The target is a DUF1318 domain-containing protein from Enterobacterales.

Target sequence: MKAIYAGITAFFLLFSSASWALTLQDAKRQGLVGETLSGYLAPVNESAQAKEFADKINQARLEQYKKVAEQNGLRTEDVAKMAGKKLIDRAPSGEYVKGINGLWLKK

Starting nanobody, numbered sequentially along the chain: DVQLVESGGGLVQPGGSLRLSCAASESSSDVSEMAWYRQGPGEQRELVAVINFLDFAKYADSVKGRFTISRDNAKNMVYLLMSNLRPEDTAVYYCNRPNGSPWGQGTQVTVSS

Here is the predicted structure of the unmutated complex.
Amino acid sequence: MKAIYAGITAFFLLFSSASWALTLQDAKRQGLVGETLSGYLAPVNESAQAKEFADKINQARLEQYKKVAEQNGLRTEDVAKMAGKKLIDRAPSGEYVKGINGLWLKK
Amino acid sequence: DVQLVESGGGLVQPGGSLRLSCAASESSSDVSEMAWYRQGPGEQRELVAVINFLDFAKYADSVKGRFTISRDNAKNMVYLLMSNLRPEDTAVYYCNRPNGSPWGQGTQVTVSS
């Protein structure tokens, strides 16, 4: 179902529940999802909510990674890894990132 | 979703410099591009410069070599350093994502002879 919504989207359909009001910034602050070196979010815990949220954001990210890769003669995977390093480096205190050892670190 | 606040405009003489700033509330936590646009009196809004999440930048021909776009992702800031300003650079300058959010108020740049 819709989780429209480049940027924050007002959800008022009960069927589309509270997870649709959650912003990326909020999900990261709450420790629902975290950044990884691949350039994609991963669930910090294995809840269905976290996975569904990560999957939605990752679909949008893939489209941006493909665009940049095509424009610059790079592989999509390489663009994603470059983004992942930047996203981890800039993650603020209190957010989770998945370290080089594969374990979660709260910054 | 994203609030964009432009600042740093003003009145300058030809040949002068200004640095514009764009504060974004949430765009630094995503992989979107950021851009500066401008709209002169009676003109359509035009793209001036764009920077992607890897800091690759592109410029309109009319400003290439004079303007520099940059970003500080830790501060959620995007900048436009404008040098060697000309009267035709007079416009309201806006930051946004390409295909982006509602426009902010913009910041006026006036290059007065």
């Amino acid at each position: 179902m819709k989780a429209i919504y480049a940027g924050i989207t007002a959800f008022f359909l009960l069927f589309s529940s509270a997870s649709w009001a959650l912003t990326l910034q909020d999900a990261k602050r709450q420790g629902l999802v975290g950044e990884t070196l691949s350039g994609y979010l991963a669930p910090v815990n294995e809840s269905a909510q976290a996975k569904e949220f990560a999957d939605k954001i990752n679909q949008a990210r893939l489209e941006q990674y493909k665009k940049v890769a095509e424009q610059n003669g790079l592989r999509t995977e390489d663009v994603a890894k470059m983004a992942g390093k930047k996203l981890i480096d800039r993650a603020p205190s209190g957010e989770y990132v998945k370290g080089i050892n594969g374990l979660w670190l709260k910054k | 979703d994203v609030q964009l606040v432009e600042s740093g405009g003003g009145l300058v003489q030809p040949g002068g410099s200004l640095r514009l700033s764009c504060a974004a509330s949430e765009s630094s936590s995503d992989v979107s591009e950021m851009a500066w646009y401008r709209q002169g009196p009676g003109e359509q809004r035009e793209l001036v410069a764009v920077i992607n999440f890897l800091d690759f930048a592109k410029y309109a021909d009319s400003v290439k070599g004079r303007f520099t776009i940059s970003r500080d992702n830790a501060k959620n800031m995007v900048y436009l350093l404008m040098s060697n300003l000309r009267p035709e650079d007079t416009a309201v300058y806006y930051c946004n994502r390409p295909n982006g959010s509602p426009w902010g108020q913009g910041t006026q740049v006036t290059v007065s002879s």

The structures and binding effects described here, however plausible, are computed rather than measured.

## Candidate 1

If the binder undergoes D30F, F53M and L54F, its complex with the target is predicted to form far less readily. In the starting design, binder Phe53 rests against target Tyr65, Val68, Val79 and Ala83, Leu54 lies on target Met82 and Lys86, and Asp30 grazes target Arg61 and Arg90. The variant cannot be placed reliably, and no single replacement can be blamed. The starting design remains the template, the best design so far and the basis for the next candidate.

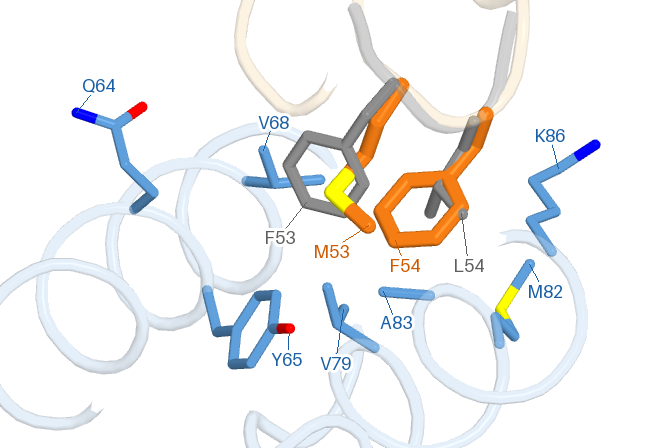
L54F and F53M overlaid on the template's pose, with old side chains gray, new ones orange, and target residues including Tyr65, Val68 and Met82 blue. Throughout, dashed lines are the polar contacts of just the one model drawn; only those that persist from model to model count as bonds in the text.

## Candidate 2

S29D, D30F and F53M together give a predicted improvement on the template. Binder Ser29 made only glancing contacts, whereas Asp29 meets target Leu24 and forms a salt bridge with target Arg61. Phe30 settles against target Lys86, Leu87 and Arg90, where a leucine and the long stems of two basic side chains can accommodate a ring. The pose shifts, with Met53 lying on target Gln64, Tyr65 and Val68. All three replacements are carried forward, though this comparison cannot separate their contributions.

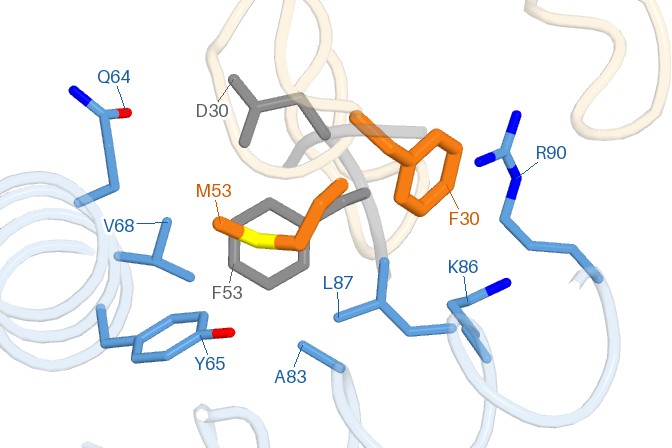
F53M and D30F among target Gln64, Tyr65, Val68, Lys86, Leu87 and Arg90.

## Candidate 3

Our model estimates that S32I, L54K and K58R greatly diminish binding. Binder Ser32 and Lys58 only brush the target, but Leu54 sits against target Met82, Ala83 and Lys86. A lysine there would bring positive charge to a largely nonpolar patch beside another lysine. That is a plausible cost, although there is no dependable pose to confirm it.

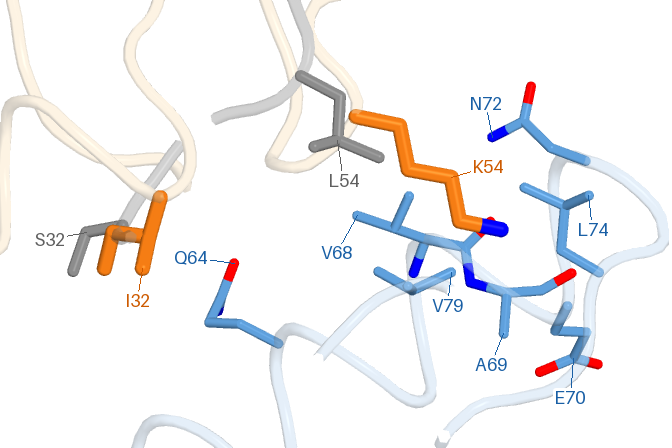
L54K and S32I overlaid on the template's pose near target Gln64, Val68, Leu74 and Val79.

## Candidate 4

With M53A, D55E and F56Q, the complex is expected to form far less readily. Alanine removes most of the side chain that covered target Gln64, Tyr65 and Val68. Glutamate lengthens the acid paired with target Lys86, and glutamine replaces the ring against target Asn72. No convincing arrangement emerges, and any of the three could contribute.

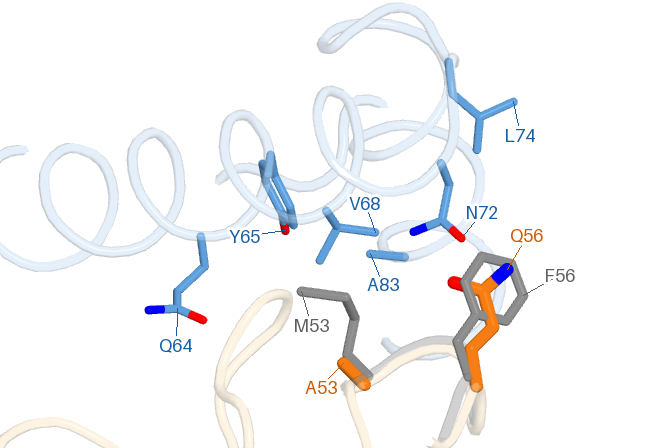
M53A and F56Q overlaid on the template's pose near target Tyr65, Val68 and Asn72.

## Candidate 5

E33T alone is a large predicted regression from the template. Binder Glu33, in CDR1, lies against target Lys67 and forms a salt bridge with it. Threonine is shorter and uncharged, so losing that pairing probably explains why the variant finds no settled position.

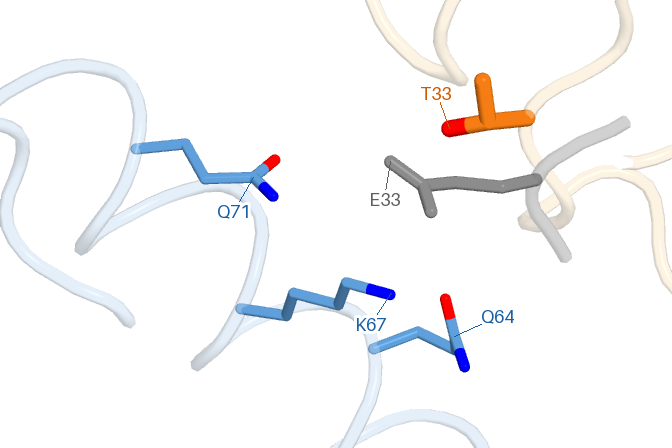
E33T beside target Gln64, Lys67 and Gln71.

## Candidate 6

The model estimates that K58L sharply weakens binding. Binder Lys58, in CDR2, scarcely reaches target Gln71, yet the leucine variant has no trustworthy pose. The contacts do not explain this result.

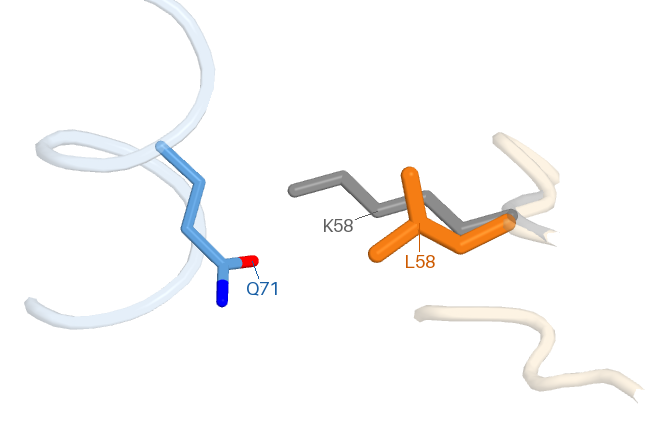
K58L overlaid on the template's pose near target Gln71.

## Candidate 7

If the binder takes F30W, V31H and E33H, the modelled complex forms far less readily. Tryptophan enlarges the ring against target Lys86, Leu87 and Arg90. One histidine replaces the compact valine against target Arg61, Gln64 and Tyr65, and the other removes the acid facing target Lys67. Crowding and a lost salt bridge are reasonable suspects, but the geometry is uncertain.

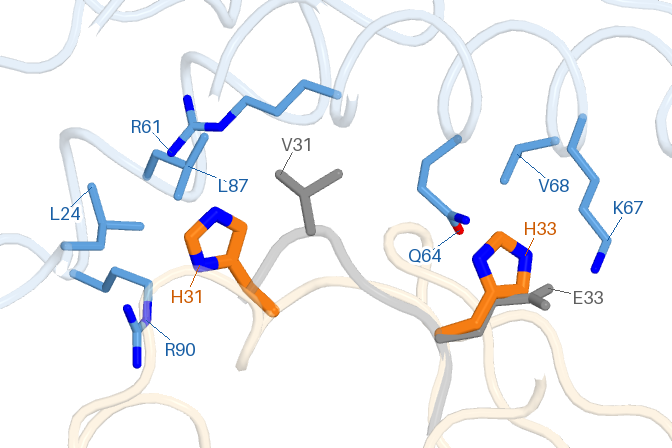
V31H and E33H overlaid on the template's pose near target Arg61, Gln64 and Lys67.

## Candidate 8

S32E, L54I and K58D mark a steep predicted step back from the template. Two acids arrive at marginal contacts, near target Gln64 and Gln71, while isoleucine changes the branching against target Met82, Ala83 and Lys86. Without a reliable pose the cause stays open, though candidate 6 suggests that losing binder Lys58 could be enough.

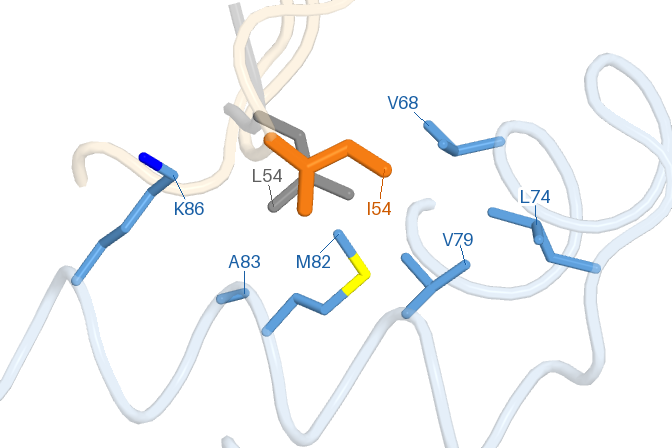
L54I among target Val68, Val79, Met82, Ala83 and Lys86.

## Candidate 9

Our model estimates that L54F boosts binding. Binder Leu54 touched target Met82, Ala83 and Lys86, whereas Phe54 spans target Val68, Val79, Met82 and Ala83. The larger, flat side chain appears to fill this hydrophobic patch better. Its neighbours adjust: binder Met53 leaves target Tyr65 and Val68 for Ala83, and Asn52 also leaves target Val68. Binder Val31 gains target Leu87, and Glu33 gains target Gln64.

This becomes the template. It differs from candidate 1 only by S29D, so Asp29 makes a large predicted difference in this background.

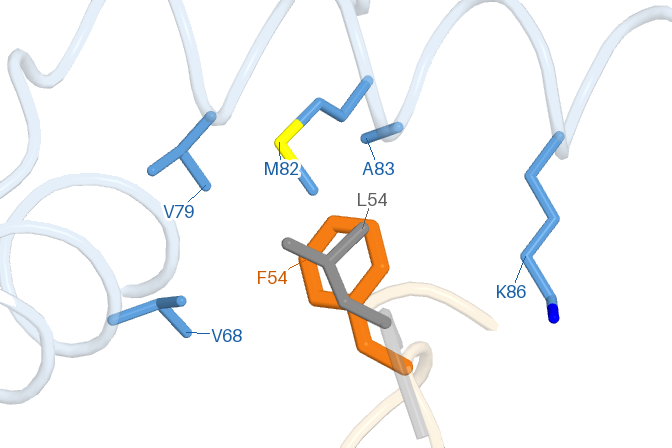
L54F among target Val68, Val79, Met82, Ala83 and Lys86.

## Candidate 10

With F30Y, E33L and F54W, the complex is predicted to form far less readily. Both of the binder's closely engaged phenylalanines grow, and leucine cannot keep the salt bridge to target Lys67. No clear pose results. Since replacing binder Glu33 was already costly alone, this says little about either ring.

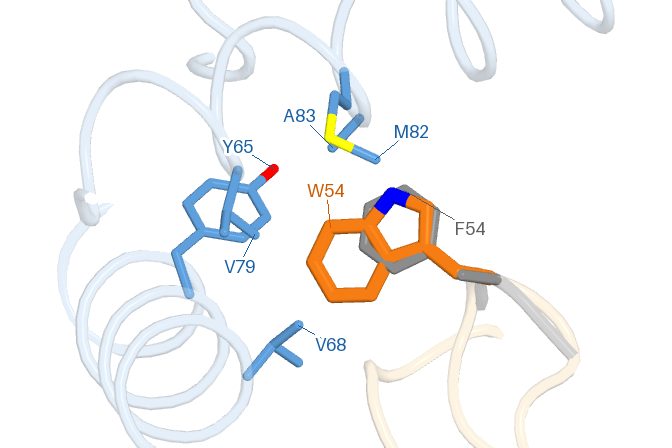
F54W overlaid on the template's pose near target Tyr65, Val68, Val79, Met82 and Ala83.

## Candidate 11

F54Y is a large computed regression from the template. It adds only a hydroxyl to the ring that lay against target Val68, Val79, Met82 and Ala83, yet the binder can no longer be placed with confidence. That nonpolar patch probably lacks the room or the hydrogen-bond partner a hydroxyl needs.

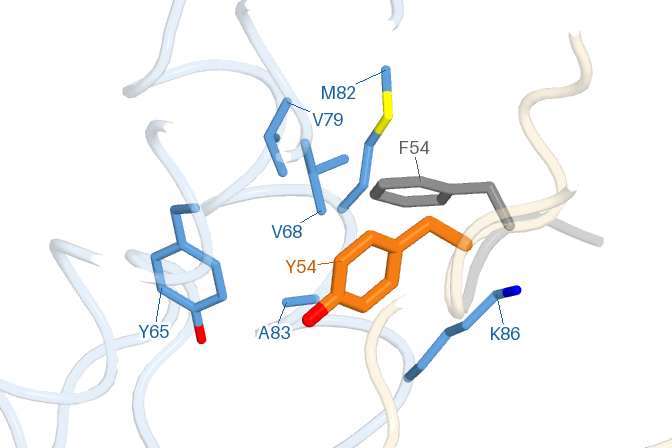
F54Y among target Tyr65, Val68, Val79, Met82 and Ala83.

## Candidate 12

The model estimates that D29F, F30D and M53F diminish binding. Binder Phe29 only skims target Arg90, while Asp30 takes over the contact with target Leu24 and the salt bridge to Arg61. Phe53 meets target Ala83, Lys86 and Leu87, as methionine did. Binder Glu26 gains target Leu24 and a salt bridge to Lys28, while Glu33 loses target Gln64. Keeping an acid on target Arg61 may limit the damage, but the contacts of the binder's Phe30 ring are gone.

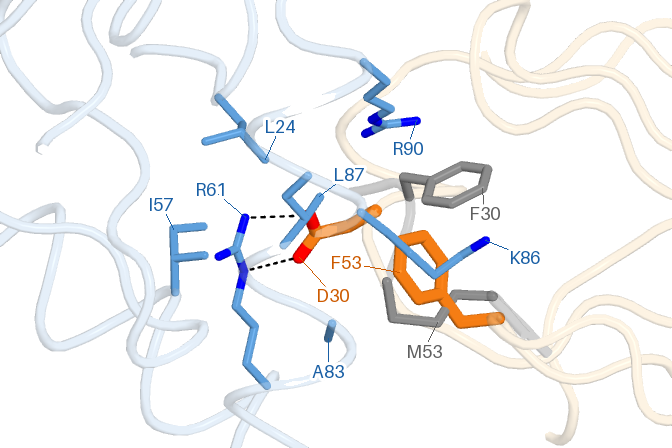
M53F and F30D among target Leu24, Arg61, Ala83, Lys86 and Leu87.

## Candidate 13

If the binder undergoes F54I, the complex is expected to form far less readily. Isoleucine keeps target Val68, Met82 and Ala83 but no longer reaches Val79. Binder Asn52 and Met53 regain target Val68, while Phe30 loses target Lys86, and Val31 and Glu33 lose target Gln64. Hydrophobicity alone seems insufficient at position 54, where phenylalanine's reach and shape may also position the neighbouring loop.

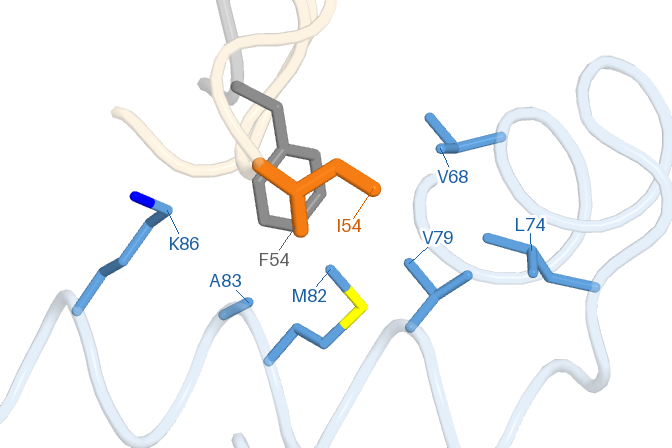
F54I among target Val68, Leu74, Val79, Met82 and Ala83.

## Candidate 14

D29R is a major predicted setback relative to the template. Binder Asp29 touched target Leu24 and paired with Arg61, and the arginine variant yields no credible pose. The likely reason is that an attraction gives way to a bulky like charge.

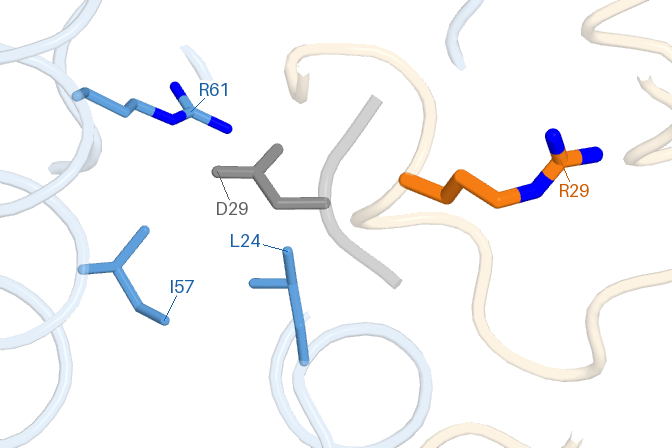
D29R overlaid on the template's pose near target Leu24, Ile57 and Arg61.

## Candidate 15

Our model estimates that S27I leaves binding about the same. Serine and isoleucine both rest on target Thr23, in a loop, so the added hydrophobic bulk finds no new partner. The template keeps Ser27.

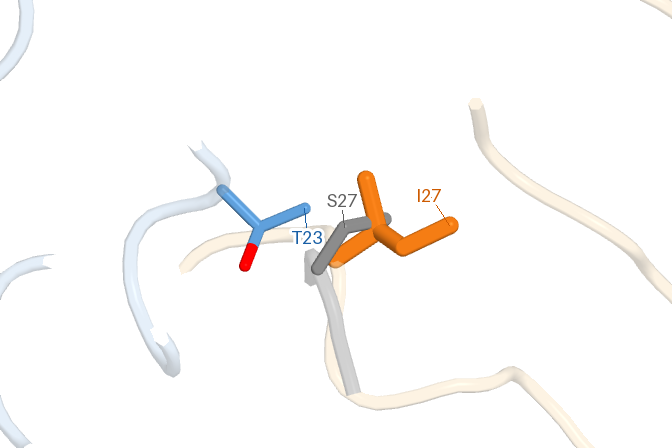
S27I beside target Thr23.

## Candidate 16

With F30L, V31I and E33S, the modelled complex forms far less readily. The binder's CDR1 loses its ring against target Lys86, Leu87 and Arg90, gains bulk near target Tyr65, and gives up the acid facing target Lys67. The pose is unresolved. The lost charge fits the other replacements of binder Glu33, so the two milder changes cannot be judged separately.

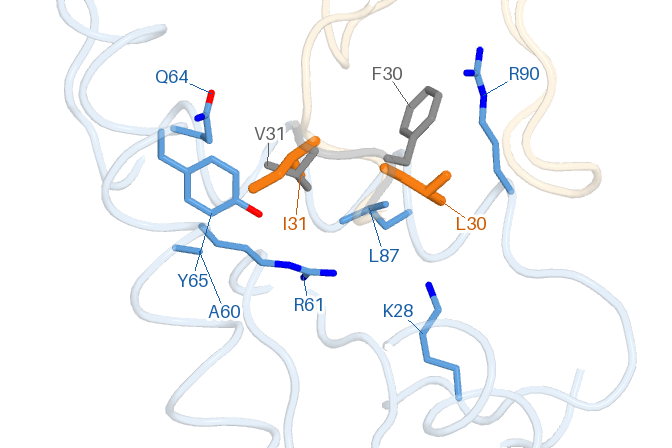
V31I and F30L among target Arg61, Gln64, Tyr65, Leu87 and Arg90.

## Candidate 17

S27G, S28N and F56M give a predicted improvement on the template. Binder Ser27 lay on target Thr23 and Ser28 grazed target Leu24; now Gly27 and Asn28 both make backbone hydrogen bonds with target Gln25. Glycine's flexibility may help the loop take this path. In CDR2, Met56 sits against target Asn72, which Phe56 hardly reached in the template. All three replacements are kept, and the credit cannot be divided among them.

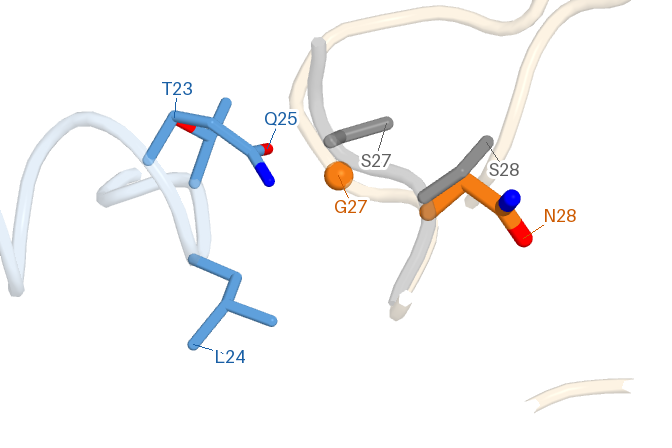
S27G and S28N beside target Thr23, Leu24 and Gln25.

## The resulting design

Candidate 17 is the best overall and is predicted to bind far better than the starting nanobody. It carries S27G, S28N, S29D, D30F, F53M, L54F and F56M.

Final sequence: DVQLVESGGGLVQPGGSLRLSCAASEGNDFVSEMAWYRQGPGEQRELVAVINMFDMAKYADSVKGRFTISRDNAKNMVYLLMSNLRPEDTAVYYCNRPNGSPWGQGTQVTVSS

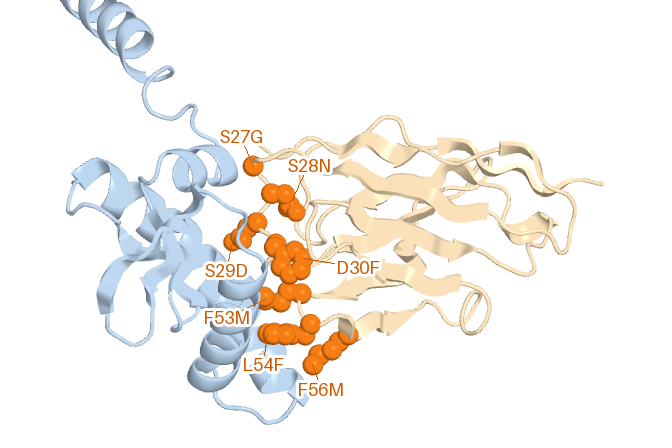
The final complex, with the target pale blue, the binder pale orange, and side chains that differ from the start as orange spheres.

## What this target wants

The predictions favor a binder that covers the target's helical face with nonpolar side chains and meets its basic residues with acids. Binder Asp29 pairs with target Arg61 and Glu33 with target Lys67, and single replacements support both. Binder Asp55 and Glu26 add salt bridges to target Lys86 and Arg29, respectively, though neither is tested alone.

The clearest shape preference is for phenylalanine at binder position 54, against target Val68, Val79, Met82 and Ala83. The favored design also has a phenyl ring at 30, a compact valine at 31, flexible methionines at 53 and 56, and backbone hydrogen bonds linking positions 26 to 28 with target Gln25. The evidence for these comes from grouped replacements and is less direct.

The predictions argue against a positive charge at binder position 29, loss of the acid at 33, and a hydroxyl or a smaller branched side chain at 54. They also favor keeping binder Lys58, even though it makes so little contact.